The target is a putative TetR-family transcriptional regulator from Micromonosporaceae.

Target sequence: MAPEERRAALIAATIPLLHEHGLDVSTRQIAHAAGVAEGTIFGVFESKSQLVVCSVIKALDPQYTLDALAAIDPATDLRDRVARTAELIHARFTEHAHLMSAARKLILSPPEPGTGKPAGHDQDAHQRMMSSRQKLHAAVAEIFVPDAARLRVSPDRAARILLLHCGADAFGPFGEPGTFHGEDLAALLLDGILTSDDTRTILTGDSPASSDTHTHTDTHTHNTETDRGDQTPC

Starting nanobody, numbered sequentially along its chain: EVQLLESGGGEVQPGGSLRLSCAASGFTVSDYNMHWYRQAPGKQREWVSTITPDGEIKYAESVKGRFTISRDNAKNTLYLQMSSLRAEDTAVYYCARTDPEKKGIDVWGQGTLVTVKP

Folding the sequences together gives this model.
Amino acid sequence: MAPEERRAALIAATIPLLHEHGLDVSTRQIAHAAGVAEGTIFGVFESKSQLVVCSVIKALDPQYTLDALAAIDPATDLRDRVARTAELIHARFTEHAHLMSAARKLILSPPEPGTGKPAGHDQDAHQRMMSSRQKLHAAVAEIFVPDAARLRVSPDRAARILLLHCGADAFGPFGEPGTFHGEDLAALLLDGILTSDDTRTILTGDSPASSDTHTHTDTHTHNTETDRGDQTPC
Amino acid sequence: EVQLLESGGGEVQPGGSLRLSCAASGFTVSDYNMHWYRQAPGKQREWVSTITPDGEIKYAESVKGRFTISRDNAKNTLYLQMSSLRAEDTAVYYCARTDPEKKGIDVWGQGTLVTVKP
């Protein structure tokens, strides 16, 4: 088996285990699922971390969602387009909630203090995940472009609001993903951002420049129910 | 068989003009929402313009006033007249049709390259 085929087979075996075990998956579990000796992994990957990072990137490939967004007819009603977009994005986030948490921790986190380990989160993996986020943001923004003159905010800003809401609902502490309806989000968002018949100005401070996904606030997961004792770090 | 075939791309200097054509077969252009899209190297495909059966026309803000979408029903052909071309207009241009039942785009052309020299 060619090394590239072996790498792909190991990645394919790892993805379901990441869904089930998160970052706690072991090389023994991966080898067992792939039907290979544990040492075979290290013949094609430098480390377990490299295999896990490659597997997370592969599993989170946005192409299916990008294609579905691109197929939405720009001539249809804006509210319907936004509702469909919200359903697609929310479904993606719900389906991949564990892997998105893993990606945030493993690929997108700042370097660990005191260790000098940006660390094996290689710069290529970080760049690929940031690129994927930017592609998704741009694709959502395109949904608003045919009606940009009717909006109080830029298409980029509207897309950011939609993405933030869908993410917070899918895996945030205030979300209720079982009751999500894209039509409700579309109504809420558009009633706040469509211009009226009057002369109200476009909101100031909005920038159509590329949204920097690094400004994406990672309100991560130290959501263990904390004792309200003042001495607990969190 | 439903097909779209773009033509008319080429190299042009800044400020120049080109007319793109999209010949349709297997369906009548005037019965469908028809679109132009473009894709610059390394970027996602972006919407440019739409014409509906009723003749409603929309443009992306970046091309408004410079590009004109039209159709010739006798030739069953969609057009994009481009003027005042800029370097940022360099892209592969695609025409597309909406499936009226699914209300989503179901047919793409193969694209025609427009290059605006710096």

All structures and binding outcomes here are computer predictions, not measurements.

How should the G104L variant rank against the starting design in predicted binding?

Far above it, so this variant becomes the running best. G104, in the binder's CDR3, only grazes target A71 and D73, whereas leucine rests against target A71, I72 and R84. A medium-sized hydrophobic side chain probably fills space that glycine leaves empty, outweighing a lost contact between binder N33 and target A75.

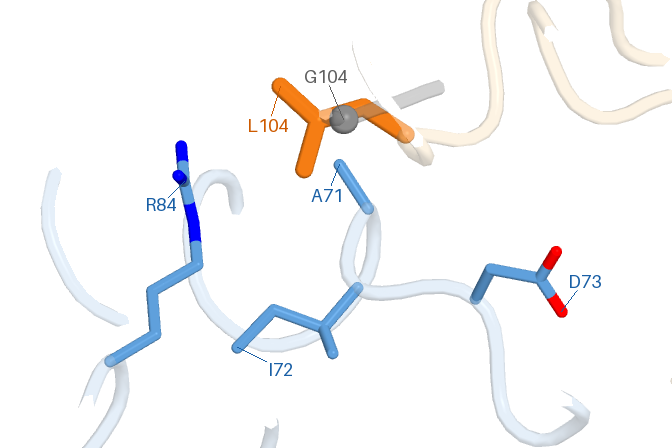
G104L is shown with the old residue in gray, the new one in orange and target A71, I72, D73 and R84 in blue. Here and below, any dashes link polar atoms that lie close in one sampled model; the description keeps to bonds found in a majority of the models.

What is I105F expected to do to binding?

It impairs predicted binding and is dropped. In CDR3, I105 lies against target A71, and their backbones share a hydrogen bond. Phenylalanine spreads across target A71 through P74 but loses that bond, and binder L104 parts from target R84. Although new contacts form elsewhere, the ring may displace the loop from a better position.

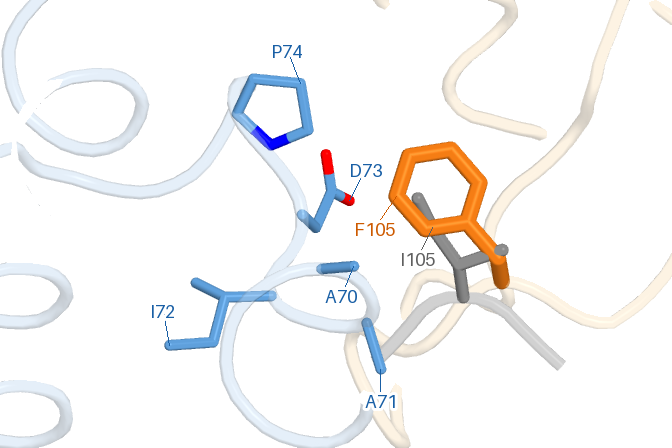
I105F is shown beside target A70 through P74.

Compared with the running best, does T98I improve predicted binding?

No, predicted binding declines sharply, and threonine stays. T98 in CDR3 touches target D73 and hydrogen-bonds to it. With isoleucine, the binder cannot be placed reliably, perhaps because a larger, nonpolar side chain suits the charged aspartate poorly.

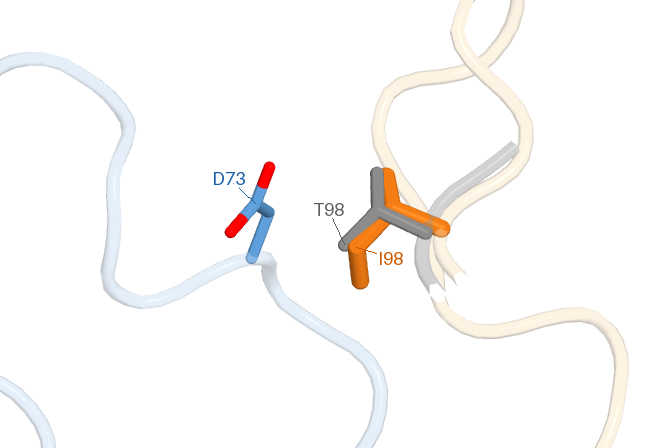
T98I is shown beside target D73.

Where should the L104W variant rank against the running best?

Far below it in predicted binding, so leucine stays. Binder L104 fits against target A71, I72 and R84, but tryptophan yields no dependable model of the complex. Its double ring is plausibly too large for that space.

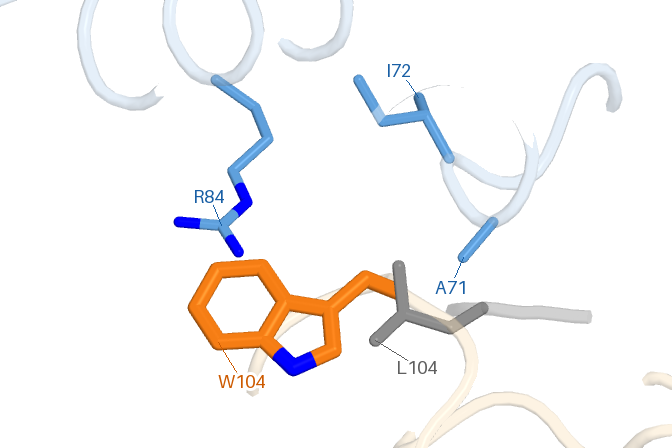
L104W is shown with target A71, I72 and R84.

What effect does L104Y have on modelled binding?

It greatly impairs modelled binding and is not kept. Binder Y104 only brushes target A71 and I72 and lacks leucine's contact with target R84. The binder also shifts, and its framework Y37 leaves target P74. Together with the tryptophan result, this suggests that large aromatic side chains fit badly here.

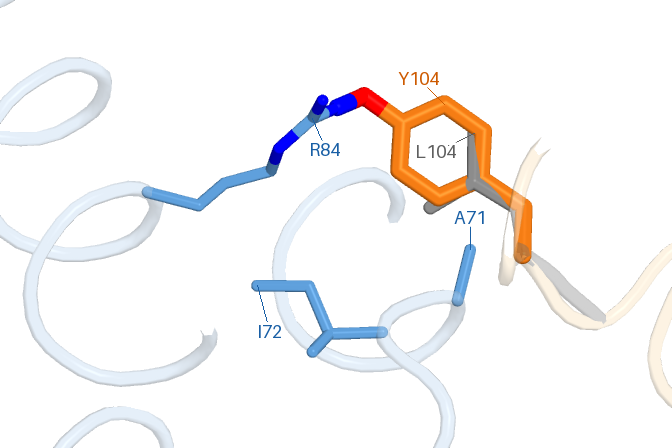
L104Y is shown with target A71, I72 and R84.

Is H35R+T98L+K103R predicted to bind better than the running best?

No, predicted binding falls steeply, and the edits are discarded. In the running best, H35 in CDR1 and T98 in CDR3 hydrogen-bond to target D73, while binder K103 lies against target T76. The variant has no trustworthy placement. Leucine at 98 may share isoleucine's difficulty, but no edit can be blamed alone.

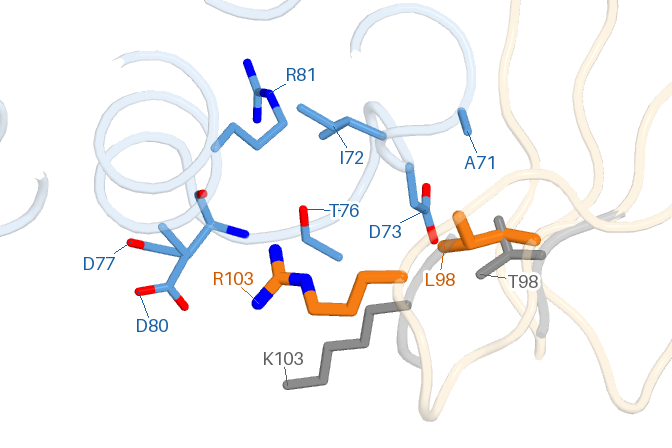
K103R and T98L are laid onto the earlier design's pose, near target residues including D73, T76 and D80.

How does N33Y+K103G+L104A rank against the running best?

Far below it in computed binding, so none of these edits carries forward. They replace the binder side chains that hydrogen-bond to target D73 (N33, in CDR1), touch target T76 (K103) and sit against target A71, I72 and R84 (L104). No reliable complex emerges, and any of these replacements could contribute.

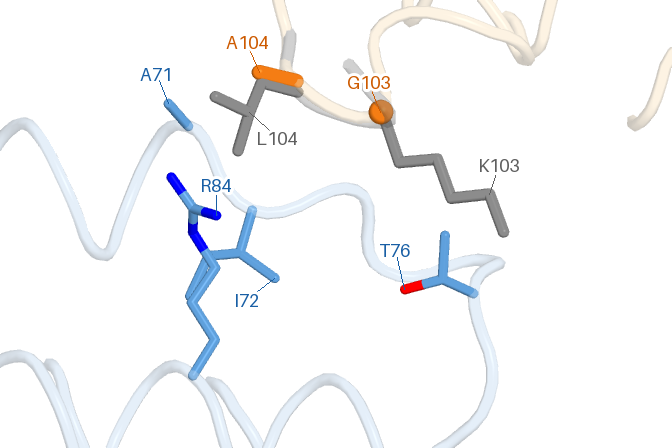
K103G and L104A are laid onto the earlier design's pose, with target A71, I72, T76 and R84.

What does K103N+L104F+I105Y do to predicted binding?

It severely impairs predicted binding, and the running best stands. This CDR3 stretch normally meets target A71, I72, T76 and R84, but the variant's position is too uncertain to assign contacts. Rings at binder positions 104 and 105 echo earlier unfavorable edits, though their effects cannot be separated from that of K103N.

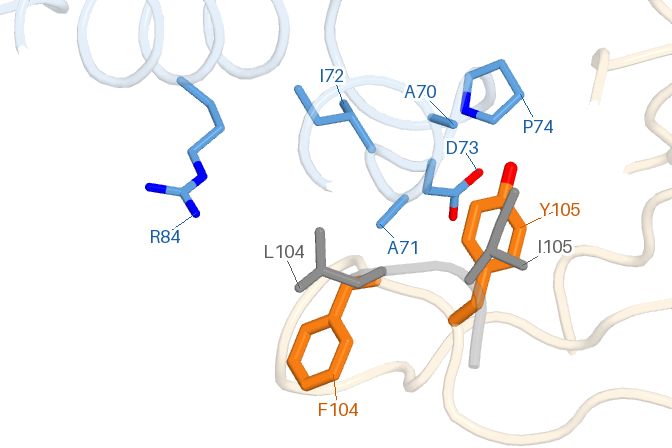
I105Y and L104F are shown with target A70 through P74 and R84.

Does T52L+T98S+K102R improve on the running best in modelled binding?

Yes, modelled binding improves, and this becomes the running best. Binder S98 keeps threonine's hydrogen bond and contact with target D73. Position 52 in CDR2 still only skims target A75, and position 102 in CDR3 still makes no lasting contact. Binder K103 gains a backbone-to-backbone hydrogen bond with target D73, while binder Y37 loses target P74. The smaller serine may let the loop settle differently, but the gain belongs to the edits as a group.

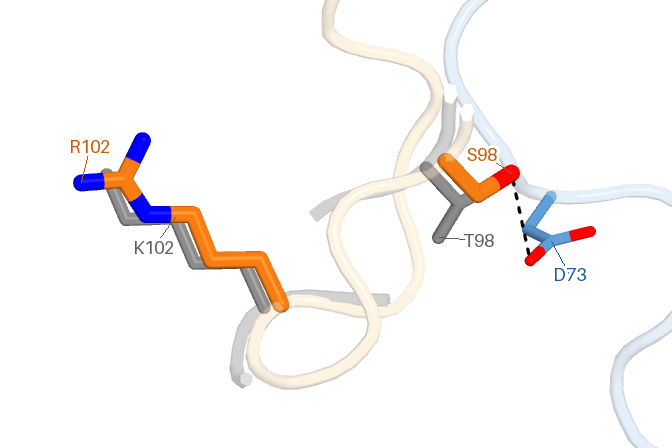
T98S and K102R are shown with target D73.

Where does N33Y+S98T+L104A stand relative to the running best?

Far below it in predicted binding, and it is set aside. No convincing bound arrangement is found. Threonine at binder position 98 is tolerated in earlier designs, so suspicion falls more on replacing N33, which bonds to target D73, or shortening L104, which reaches target R84. Neither N33Y nor L104A is tested alone.

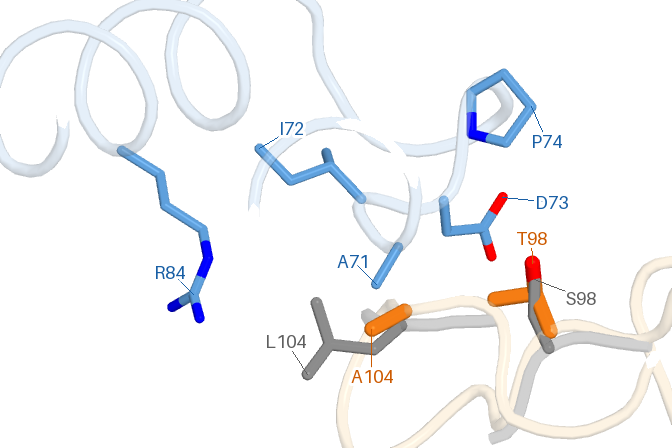
L104A and S98T are laid onto the earlier design's pose, with target A71 through P74 and R84.

How does H35Y+K103E+I105W affect computed binding?

It strongly impairs computed binding and is not adopted. Beforehand, binder H35 engages target D73 and P74, binder K103 meets target D73 and T76, and binder I105 holds target A71. The variant cannot be positioned with confidence. Added bulk or a negative charge near target D73 could be responsible.

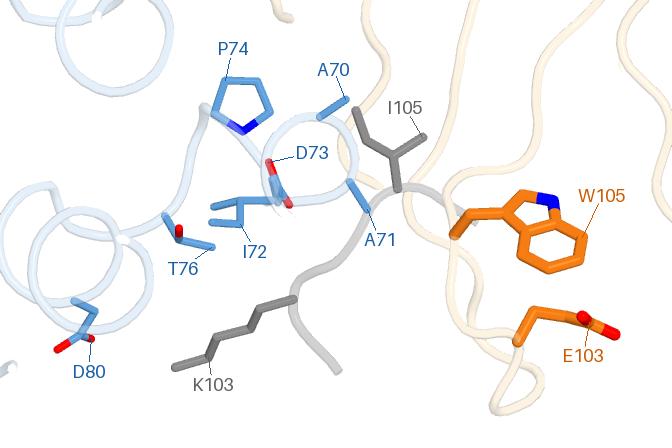
I105W and K103E are laid onto the earlier design's pose, near target residues including A71, D73, T76 and D80.

Is L52T+P100L+R102K expected to bind better than the running best?

No, predicted binding is on a par, and the running best is retained. Binder position 52 grazes target A75 either way, and CDR3 positions 100 and 102 have no stable contact before or after. Binder N33 regains target A75 and binder K58 forms a salt bridge with target D147, without evident benefit. Undoing T52L and K102R at no clear cost hints that T98S drives the earlier gain, although P100L clouds the comparison.

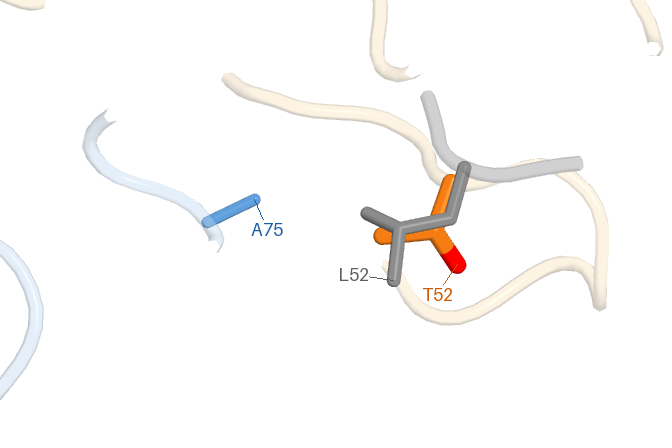
L52T is shown beside target A75.

How should the S98G variant rank against the running best?

About level in predicted binding, so serine stays. Glycine gives up the hydrogen bond to target D73, and binder L104 loses target I72. Meanwhile, binder N33, Y37 and I105 gain contacts with target A75, P74 and D73, respectively. The hydroxyl thus seems dispensable, and isoleucine's poor showing at 98 more likely reflects nonpolar bulk than a missing bond.

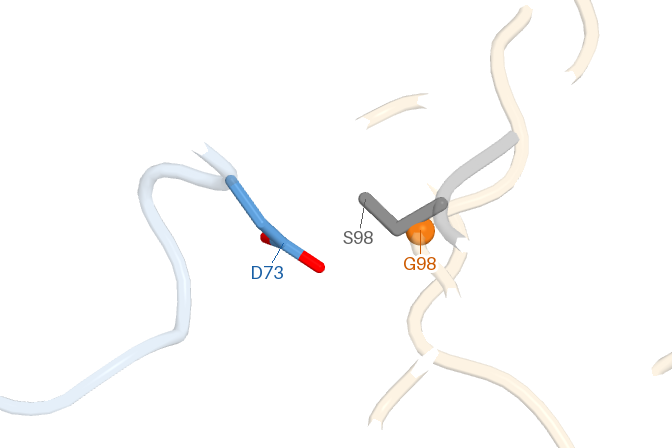
S98G is shown beside target D73.

What is K58R predicted to do to binding?

It leaves predicted binding essentially unchanged and is not carried forward. K58 in CDR2 hardly reaches target A75, whereas arginine hydrogen-bonds to that residue's backbone. Binder Y37 regains target P74, but binder W47 loses target V145, so the changes may offset one another.

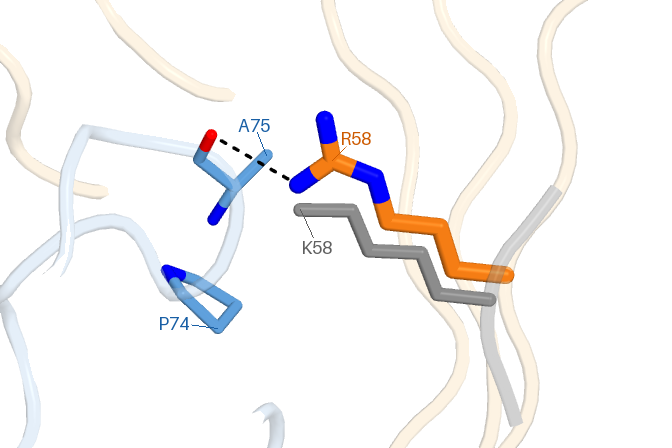
K58R is shown with target P74 and A75.

The best design overall carries T52L+T98S+K102R+G104L. It ranks far above the start in predicted binding, and its interface is modelled with moderate confidence.

Final sequence: EVQLLESGGGEVQPGGSLRLSCAASGFTVSDYNMHWYRQAPGKQREWVSTILPDGEIKYAESVKGRFTISRDNAKNTLYLQMSSLRAEDTAVYYCARSDPERKLIDVWGQGTLVTVKP

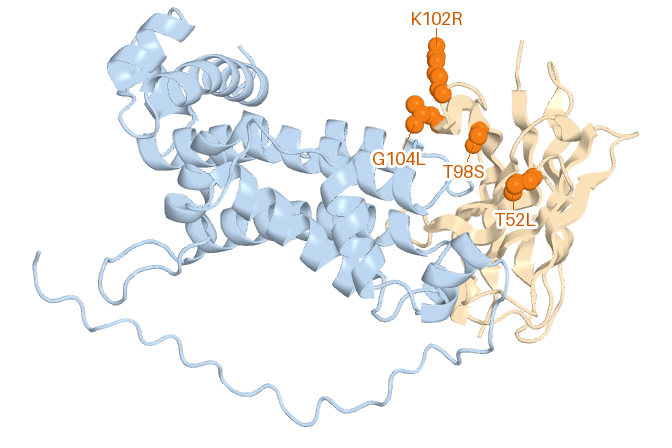
The whole final complex is shown with the target in pale blue, the binder in pale orange and the side chains that differ from the start as orange spheres.

The predictions favor a binder that fits closely around target A71 through T76. The clearest preference is for leucine at binder position 104, against target A71, I72 and R84, where glycine, tyrosine and tryptophan all fare far worse. At binder position 105, isoleucine is favored over phenylalanine and preserves the backbone bond to target A71. Binder position 98 should stay small, with serine and glycine comparable and threonine tolerated.

Binder N33, H35 and the K103 backbone also hydrogen-bond to target D73, so they are sensible to keep, though they are only edited in combinations. In the framework, Q44 meets target K135 and W47 meets target P74, E142, V145 and P146, but neither is varied. Binder positions 52, 58, 100 and 102 appear tolerant of the residues tried. The predictions chiefly disfavor aromatic rings at 104 and 105 and bulky nonpolar side chains at 98.